An antibody Fv against a bacterial nuclease

The surface this antibody covered on its target, a bacterial nuclease, was mostly loop, with parts of helices and strands alongside. It was largely polar, with several lysines and a few aliphatic side chains. Every structure and outcome described here came from a computational prediction, and none from an experiment.

Target: MKKIVLTLLSLLILGTSAAQAETVVFNPNSKIYHKLSCHSAQICKVCIKIDKQEAIKRGGRPCKKCGG

Starting Fv: VH: QVQLQESGPGLVKPSETLSLTCTVSGGSINSRNVGWGWIRQPPGKGLEWIGSIYYEERTLYNPSLKSRVTISVDTSKNQFSLKMNSMTAADTAVYYCAREDAIYDSDDDDPNFESFQYWGQGTLVTVSS VL: QSALTQPPSVSGAPGQRVAISCTGSSANIGAGNGVHWYQQLPRTAPKLLIYGNKKRPSGVPDRFSGSQSGTSASLVITGLQPEDEADYFCQSWDSSLRTDVFGTGTKVTVL

A model of the two together, with the target as the first chain:
Amino acid sequence: MKKIVLTLLSLLILGTSAAQAETVVFNPNSKIYHKLSCHSAQICKVCIKIDKQEAIKRGGRPCKKCGG
Amino acid sequence: QVQLQESGPGLVKPSETLSLTCTVSGGSINSRNVGWGWIRQPPGKGLEWIGSIYYEERTLYNPSLKSRVTISVDTSKNQFSLKMNSMTAADTAVYYCAREDAIYDSDDDDPNFESFQYWGQGTLVTVSS
Amino acid sequence: QSALTQPPSVSGAPGQRVAISCTGSSANIGAGNGVHWYQQLPRTAPKLLIYGNKKRPSGVPDRFSGSQSGTSASLVITGLQPEDEADYFCQSWDSSLRTDVFGTGTKVTVL
């Protein structure tokens, strides 16, 4: 009885891994998102730092040079 | 075809606020592909970028001036403005407004605003009692 | 404020070649940030002459050329004309300070 309950609870804990937030540099004009280390991100005057999933929700696509 | 014209007072007393307006003709101020900047030049000296405003009123300021500068837009008048608080004699300069254009890096990856293509004629602002 | 360094003046006779240096740092020109050049005729507003290191806007003669290497850039004027007598400024973005920076300016005198 107790061993089965602990096993099921362990599986539930392992199955609930939180998605890691990933910050990207997003150009809201072009809809391109960059890694923080991207040179285009470093010189982008209009870019904002947002969560990658939020950039994707806004229609974002990854920078071809850095992969986003 | 795009033309920019500065307007505002030519004389400001020390400690007071400068207020300048730039009127844009021949194009919409609300275009997402351009920025609108203020640059100043003390007499006989070089150019200093003050700041720029972009689409959706996103602003960027020279860090050395940021604490006393505000740039804003009035889309109904096709104008953008500069306010600069706490003026001193060191702020005496010709003030230019300019349109900042985006430049493609290469392979049309993600264009950035880098250079000022169209300039107003400039307006001299003297800070004196 | 921090500026890109230019020689105060250069001179040449009509038809000659002059070069104007623009020296920055690893935070601006040396970071691969574009270099732009402006011509300012006496008592007039600056005019964009070169952008993105070497590109010319429409209407700028091909005797104006730009280049960049390391932390420095250069503007070259060949076939110098009397109307080229002006002040010349370079400009680049400084990634560390997050500001546009202009050069100290170079007066070109045509002899």
């Amino acid at each position: 009885m107790k061993k089965i309950v602990l096993t099921l609870l362990s599986l539930l804990i392992l199955g609930t891994s939180a998605a890691q937030a990933e910050t990207v540099v997003f150009n809201p004009n072009s809809k391109i998102y960059h890694k923080l280390s991207c040179h285009s991100a470093q010189i982008c005057k209009v870019c904002i730092k947002i969560d990658k999933q939020e950039a994707i929700k806004r229609g974002g696509r990854p920078c071809k040079k850095c992969g986003g | 075809q795009v033309q920019l014209q500065e307007s505002g007072p030519g004389l400001v007393k020390p400690s007071e606020t400068l207020s300048l307006t730039c009127t844009v003709s021949g194009g919409s101020i609300n275009s997402r592909n351009v920025g609108w900047g203020w640059i100043r030049q003390p007499p006989g000296k070089g150019l200093e970028w003050i700041g720029s405003i972009y689409y959706e009123e996103r602003t960027l300021y020279n860090p050395s001036l940021k604490s006393r500068v505000t740039i804003s837009v009035d889309t109904s008048k096709n104008q953008f403005s500069l306010k600069m608080n706490s003026m001193t004699a060191a702020d005496t300069a010709v003030y230019y407004c300019a349109r900042e254009d985006a430049i493609y890096d290469s392979d049309d990856d993600d264009p950035n605003f880098e250079s000022f293509q169209y300039w107003g004629q400039g307006t001299l602002v003297t800070v004196s009692s | 404020q921090s500026a890109l360094t230019q020689p105060p003046s250069v001179s040449g006779a009509p038809g000659q070649r002059v070069a104007i240096s623009c020296t920055g740092s690893s935070a601006n020109i040396g970071a691969g940030n574009g270099v732009h050049w402006y011509q300012q005729l006496p008592r007039t507003a600056p005019k964009l002459l070169i952008y993105g290191n070497k590109k010319r806007p429409s209407g700028v003669p091909d005797r104006f050329s730009g280049s960049q290497s390391g932390t420095s850039a250069s503007l070259v004027i060949t076939g110098l004309q009397p109307e080229d007598e002006a002040d010349y400024f370079c400009q680049s973005w400084d990634s560390s300070l997050r500001t546009d920076v202009f050069g100290t300016g170079t007066k070109v005198t045509v002899l």

Numbering runs sequentially along each chain. Antibody residues are marked heavy or light, and all others belong to the target. Each design was built on, and compared with, the best one so far, the incumbent.

The outcome of heavy L60D/N112E was a large predicted loss of binding. Heavy L60 in CDR-H2 had rested against K45, and heavy N112 in CDR-H3 against I43. The variant could not be placed reliably, but carboxylates plausibly suited those aliphatic contacts poorly.

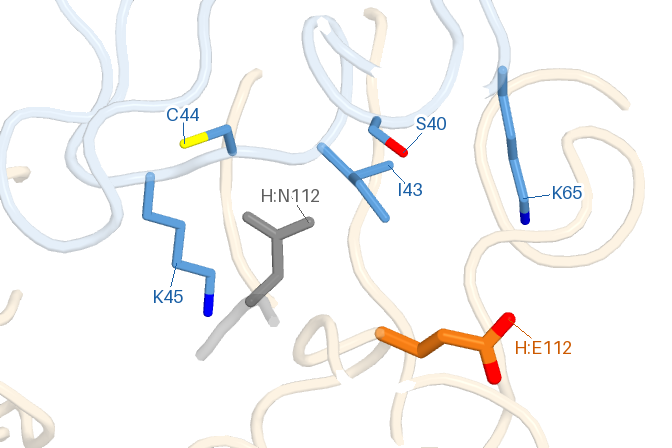
Heavy N112E, overlaid on the earlier pose near S40, I43 and K45, with the old side chain gray, the new one orange and target residues blue. Each close-up shows one of several predicted models, with close polar atoms joined by dashes; only those that persist from model to model count as bonds in the text.

Once heavy R58Y/E100D/D110T was in the sequence, predicted affinity was lower. Heavy R58 had hydrogen-bonded to the V46 backbone, heavy E100 had paired with K45, and heavy D110 had hydrogen-bonded to N27, S30 and H34. With no dependable pose, the cost could not be assigned to any one swap.

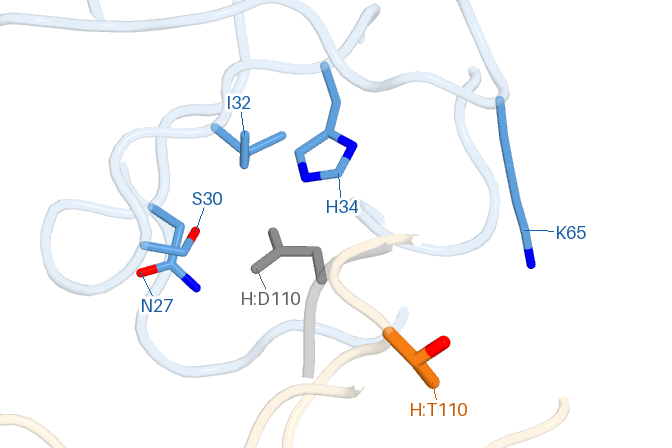
Heavy D110T beside N27, S30, I32 and H34.

Heavy Y54N sharply reduced modelled engagement of the target. This CDR-H2 tyrosine had lain against K45 and V46. The variant's placement was uncertain, but a small amide probably could not replace the ring's broad surface.

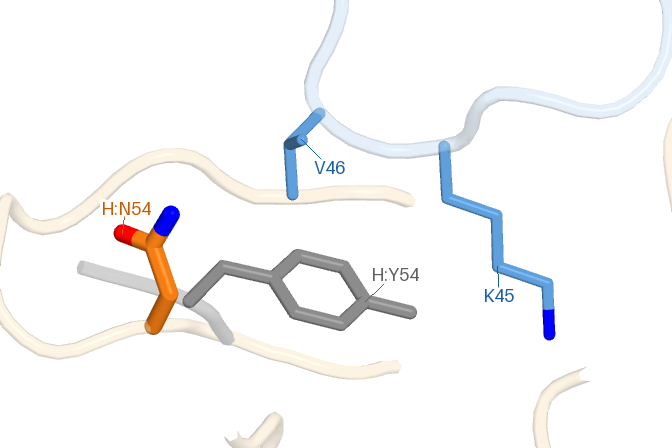
Heavy Y54N, overlaid on the earlier pose beside K45 and V46.

The heavy D107E/E114Y variant and the incumbent were predicted to bind about equally. In CDR-H3, heavy E107 gained a backbone hydrogen bond to K65, heavy Y114 met V46 where the glutamate had grazed I43 and K45, and heavy D108 bonded to S40. The extra contacts brought no evident benefit, and the swaps were dropped.

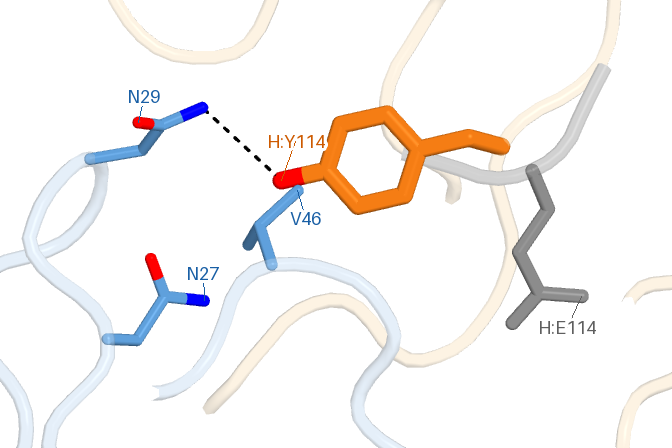
Heavy E114Y near N27, N29 and V46, with the old binder overlaid on the new pose.

The result of heavy D105E/D109Q/N112L was a computed loss of binding. Heavy position 105 stayed clear of the target, heavy Q109 settled against K65 in place of several glancing contacts, and heavy L112 still met I43. The contacts did not explain the loss, though removing an acid near lysines may have mattered.

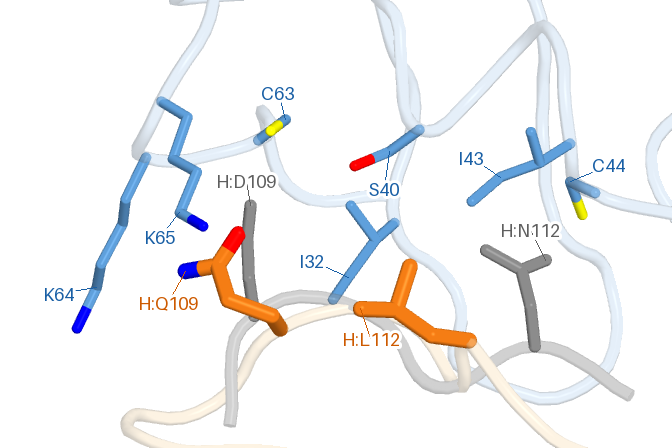
Heavy D109Q/N112L with I32, I43, K64 and K65.

With heavy D109E and light D100G in place, expected affinity fell. Heavy D109 had only skimmed I32 and C63 through K65, whereas light D100 in CDR-L3 had formed a salt bridge with K45. No trustworthy pose emerged, but glycine could not have supplied that bridge.

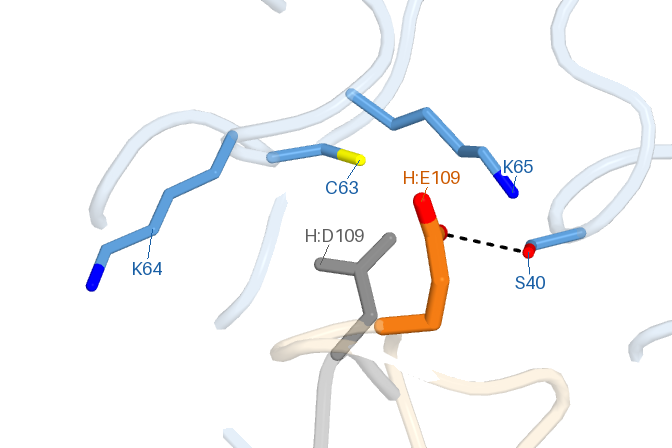
Heavy D109E near S40, C63, K64 and K65.

Heavy Y54K left predicted engagement far below the incumbent's. The complex was again poorly defined. As with asparagine, losing the ring against K45 and V46 was the likely cause, perhaps compounded here by repulsion from K45.

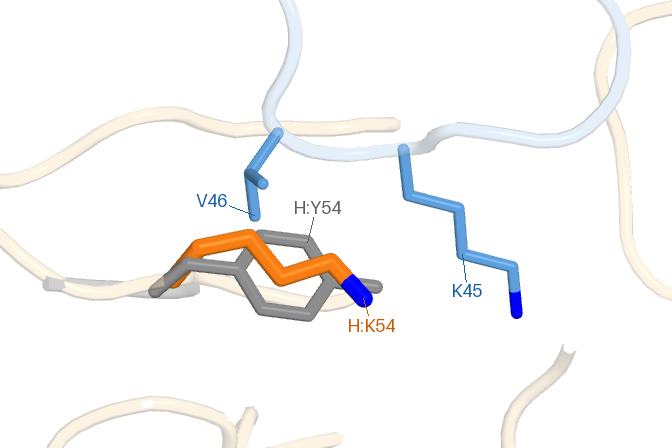
Heavy Y54K, overlaid on the earlier pose beside K45 and V46.

Set against the incumbent, heavy S106E was predicted to bind about the same. Neither side chain made a lasting target contact from this CDR-H3 position, and the starting design stayed.

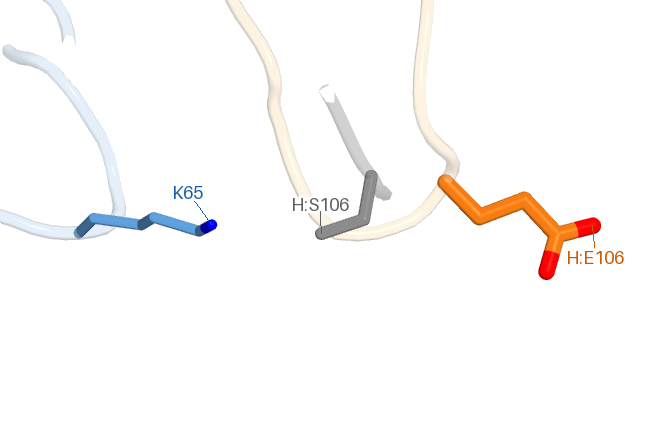
Heavy S106E with K65.

The outcome of heavy P111L with light S96N was a predicted gain in binding. The CDR-H3 proline had only brushed N27, while leucine made a backbone hydrogen bond to it and lay against N29 and S30. Light position 96 in CDR-L3 remained out of contact. Elsewhere, heavy R32 closed onto N29, heavy E56 paired with target R58, and heavy D107 met K65. Replacing proline frees a backbone NH, which made the heavy swap the likelier contributor, although it was not tested alone. Both swaps were carried forward.

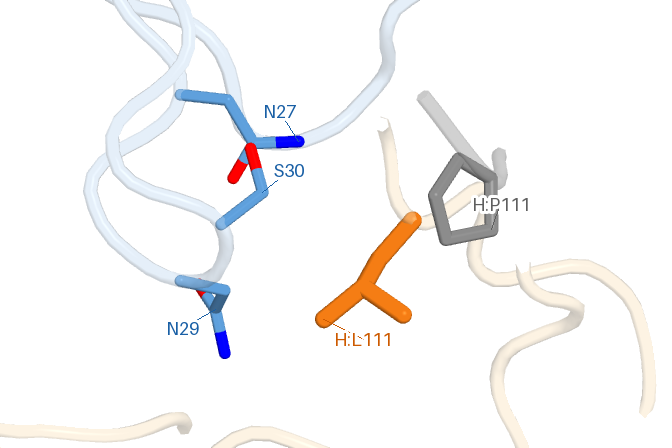
Heavy P111L beside N27, N29 and S30.

Once heavy D107E/L111P was introduced, modelled affinity was lower. Heavy E107 traded packing against K65 for a backbone hydrogen bond. The restored proline gave up the N27 bond and the contacts with N29 and S30, and the heavy E56 salt bridge disappeared too. This reversal supported the idea that proline was a liability here.

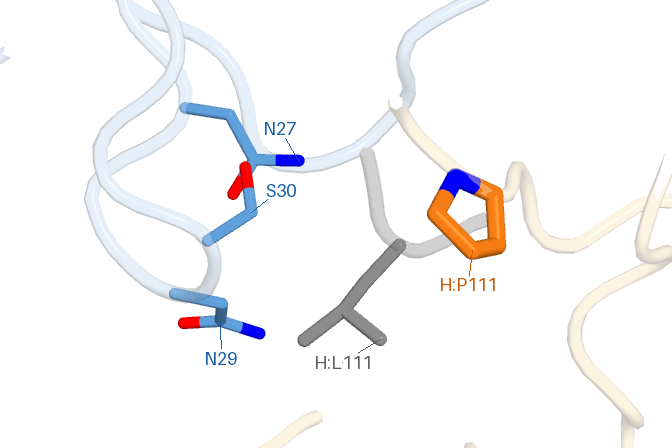
Heavy L111P beside N27, N29 and S30.

Heavy D109E with light D100Y greatly reduced computed engagement. In this incumbent, heavy D109 touched I32 and bridged R61 and K64, but the longer glutamate kept only K64. Light Y100 leaned on K45 without pairing its charge, and the bridge from heavy E100 to K45 also went. Lost charge pairing at both sites probably contributed.

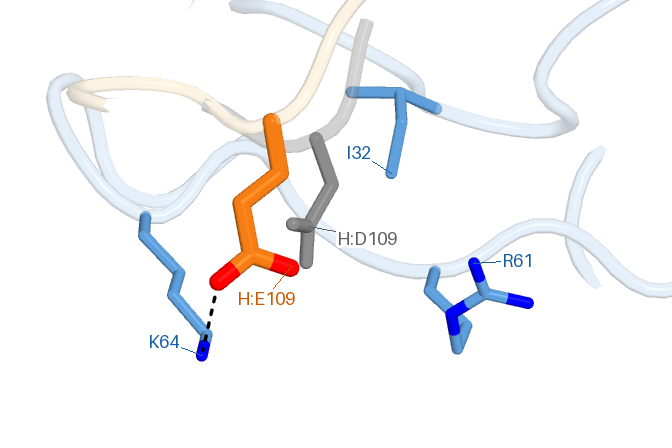
Heavy D109E with I32, R61 and K64.

The variant with heavy Y54R/D109R and light G32S was predicted to bind far more weakly than the incumbent. It removed the ring from V46, put a positive charge where an acid had engaged R61 and K64, and enlarged a CDR-L1 glycine near I43. Either arginine could have been harmful, but there was no credible pose to check.

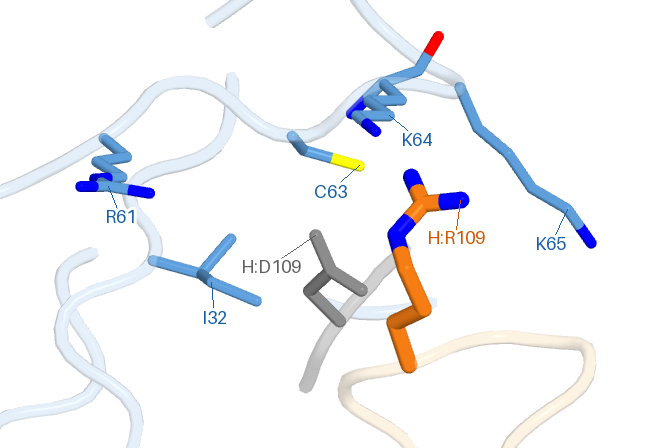
Heavy D109R near I32, R61, K64 and K65.

The result of heavy L111D with light N33L was a predicted loss of binding. Heavy D111 kept the backbone bond to N27 but no longer covered N29 and S30, while light L33 in CDR-L1 made fuller contact with I43. Heavy E56 also lost its bridge, and heavy D109 left I32. This suggested that heavy position 111 needed a nonpolar side chain as well as a free NH.

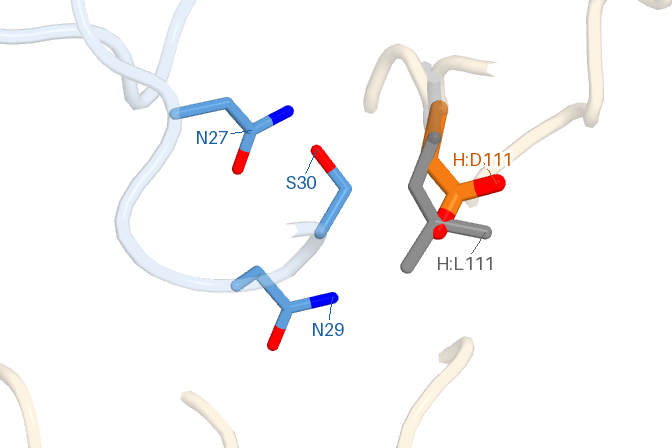
Heavy L111D beside N27, N29 and S30.

Once heavy S106E was added to the current incumbent, predicted affinity was higher. Here the serine had made a backbone hydrogen bond to K64, whereas glutamate merely grazed K65. Its neighbours rearranged: heavy D109 bonded to the K64 backbone, heavy D108 left C63 and switched to bonding S40 through its own backbone, and heavy D107 eased off K65. Added negative charge near lysines may have helped, though the contacts did not clearly explain why a previously neutral swap now paid off. It was kept.

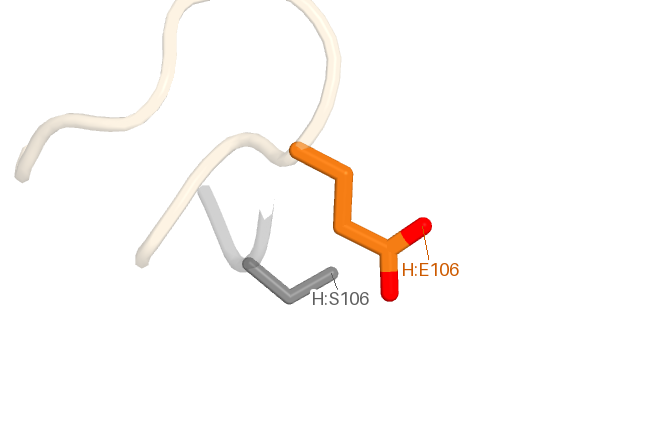
Heavy S106E, with no target residue close enough to be drawn.

Heavy E100A/D107E/L111I improved modelled engagement. Heavy A100 surrendered a salt bridge to K45, heavy E107 still only skimmed K65, and heavy I111 kept the N27 bond while extending the packing from S30 to N29. Heavy D108 engaged S40 more fully and heavy N112 bonded to the I43 backbone, although heavy R58 lost its packing against V46. A better-seated CDR-H3 may have outweighed the lost bridge. No swap could be credited alone, and all three entered the incumbent.

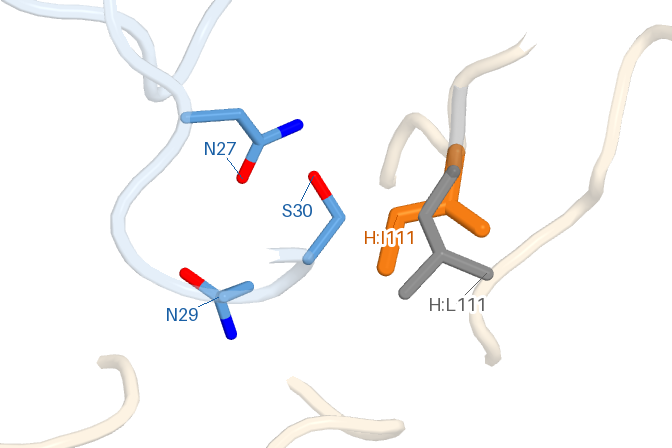
Heavy L111I beside N27, N29 and S30.

Compared with that incumbent, heavy E114Y was expected to bind more weakly. Where glutamate had hardly reached K45, tyrosine hydrogen-bonded to N29 and pressed against V46. However, heavy D108 lost contacts with S40, and heavy N112 lost its bond to the K45 backbone. The ring seemed to shift the rest of the loop, and it had brought no net gain in its earlier pairing either.

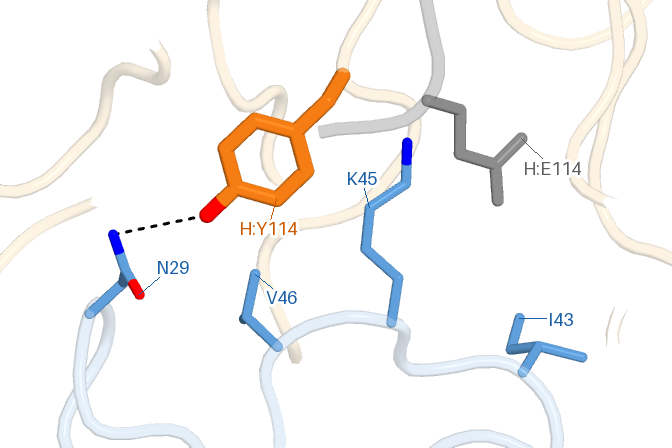
Heavy E114Y among N29, I43, K45 and V46.

The outcome of heavy N112G was a large computed loss of binding. The asparagine had hydrogen-bonded to the backbones of I43 and K45. The variant had no well-defined placement, presumably because glycine removed those bonds and loosened the loop.

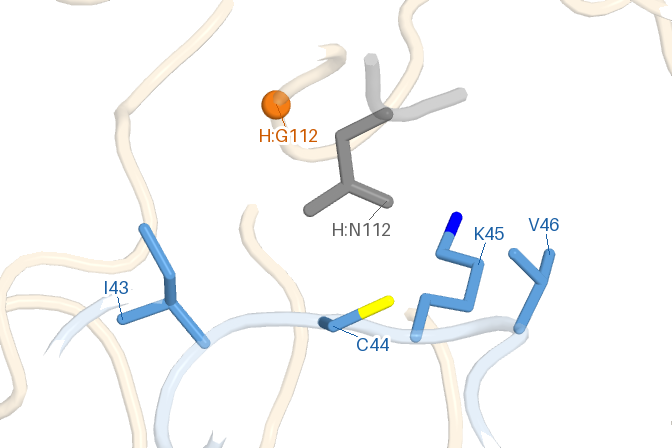
Heavy N112G, overlaid on the earlier pose beside I43, C44, K45 and V46.

The best design overall carried heavy E100A/S106E/D107E/P111I and light S96N. It was predicted to bind far better than the start, with moderate confidence in the modelled interface.

Final Fv: VH: QVQLQESGPGLVKPSETLSLTCTVSGGSINSRNVGWGWIRQPPGKGLEWIGSIYYEERTLYNPSLKSRVTISVDTSKNQFSLKMNSMTAADTAVYYCARADAIYDEEDDDINFESFQYWGQGTLVTVSS VL: QSALTQPPSVSGAPGQRVAISCTGSSANIGAGNGVHWYQQLPRTAPKLLIYGNKKRPSGVPDRFSGSQSGTSASLVITGLQPEDEADYFCQSWDSNLRTDVFGTGTKVTVL

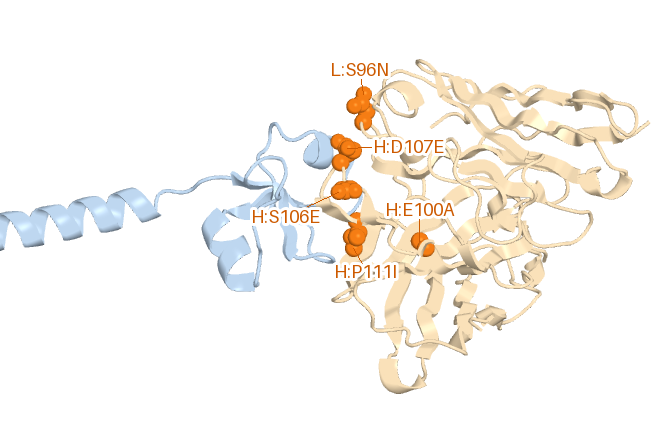
The whole final complex, with the target pale blue, the binder pale orange and side chains that differ from the start as orange spheres.

The predictions favored a binder that enclosed K45 and V46. That meant an aromatic ring at heavy 54, nonpolar packing from heavy L60, heavy F113 and light W93, an acid at light 100, and asparagine at heavy 112 to bond with the target backbone. Heavy Y54 and N112 had the firmest support, from single swaps, while the acid at heavy 100 was dispensable in the combination that removed it.

Around N27, N29 and S30, the models preferred leucine or isoleucine at heavy 111, next to the hydrogen-bonding heavy D110. Toward R61, K64 and K65 they preferred an acidic loop, with aspartate at heavy 109 and, depending on background, glutamate at heavy 106. Apart from heavy 106, these preferences rested on combined swaps. The changes to avoid were losing the ring at heavy 54, replacing heavy N112, heavy D109 or light D100, putting proline or aspartate at heavy 111, and adding tyrosine at heavy 114.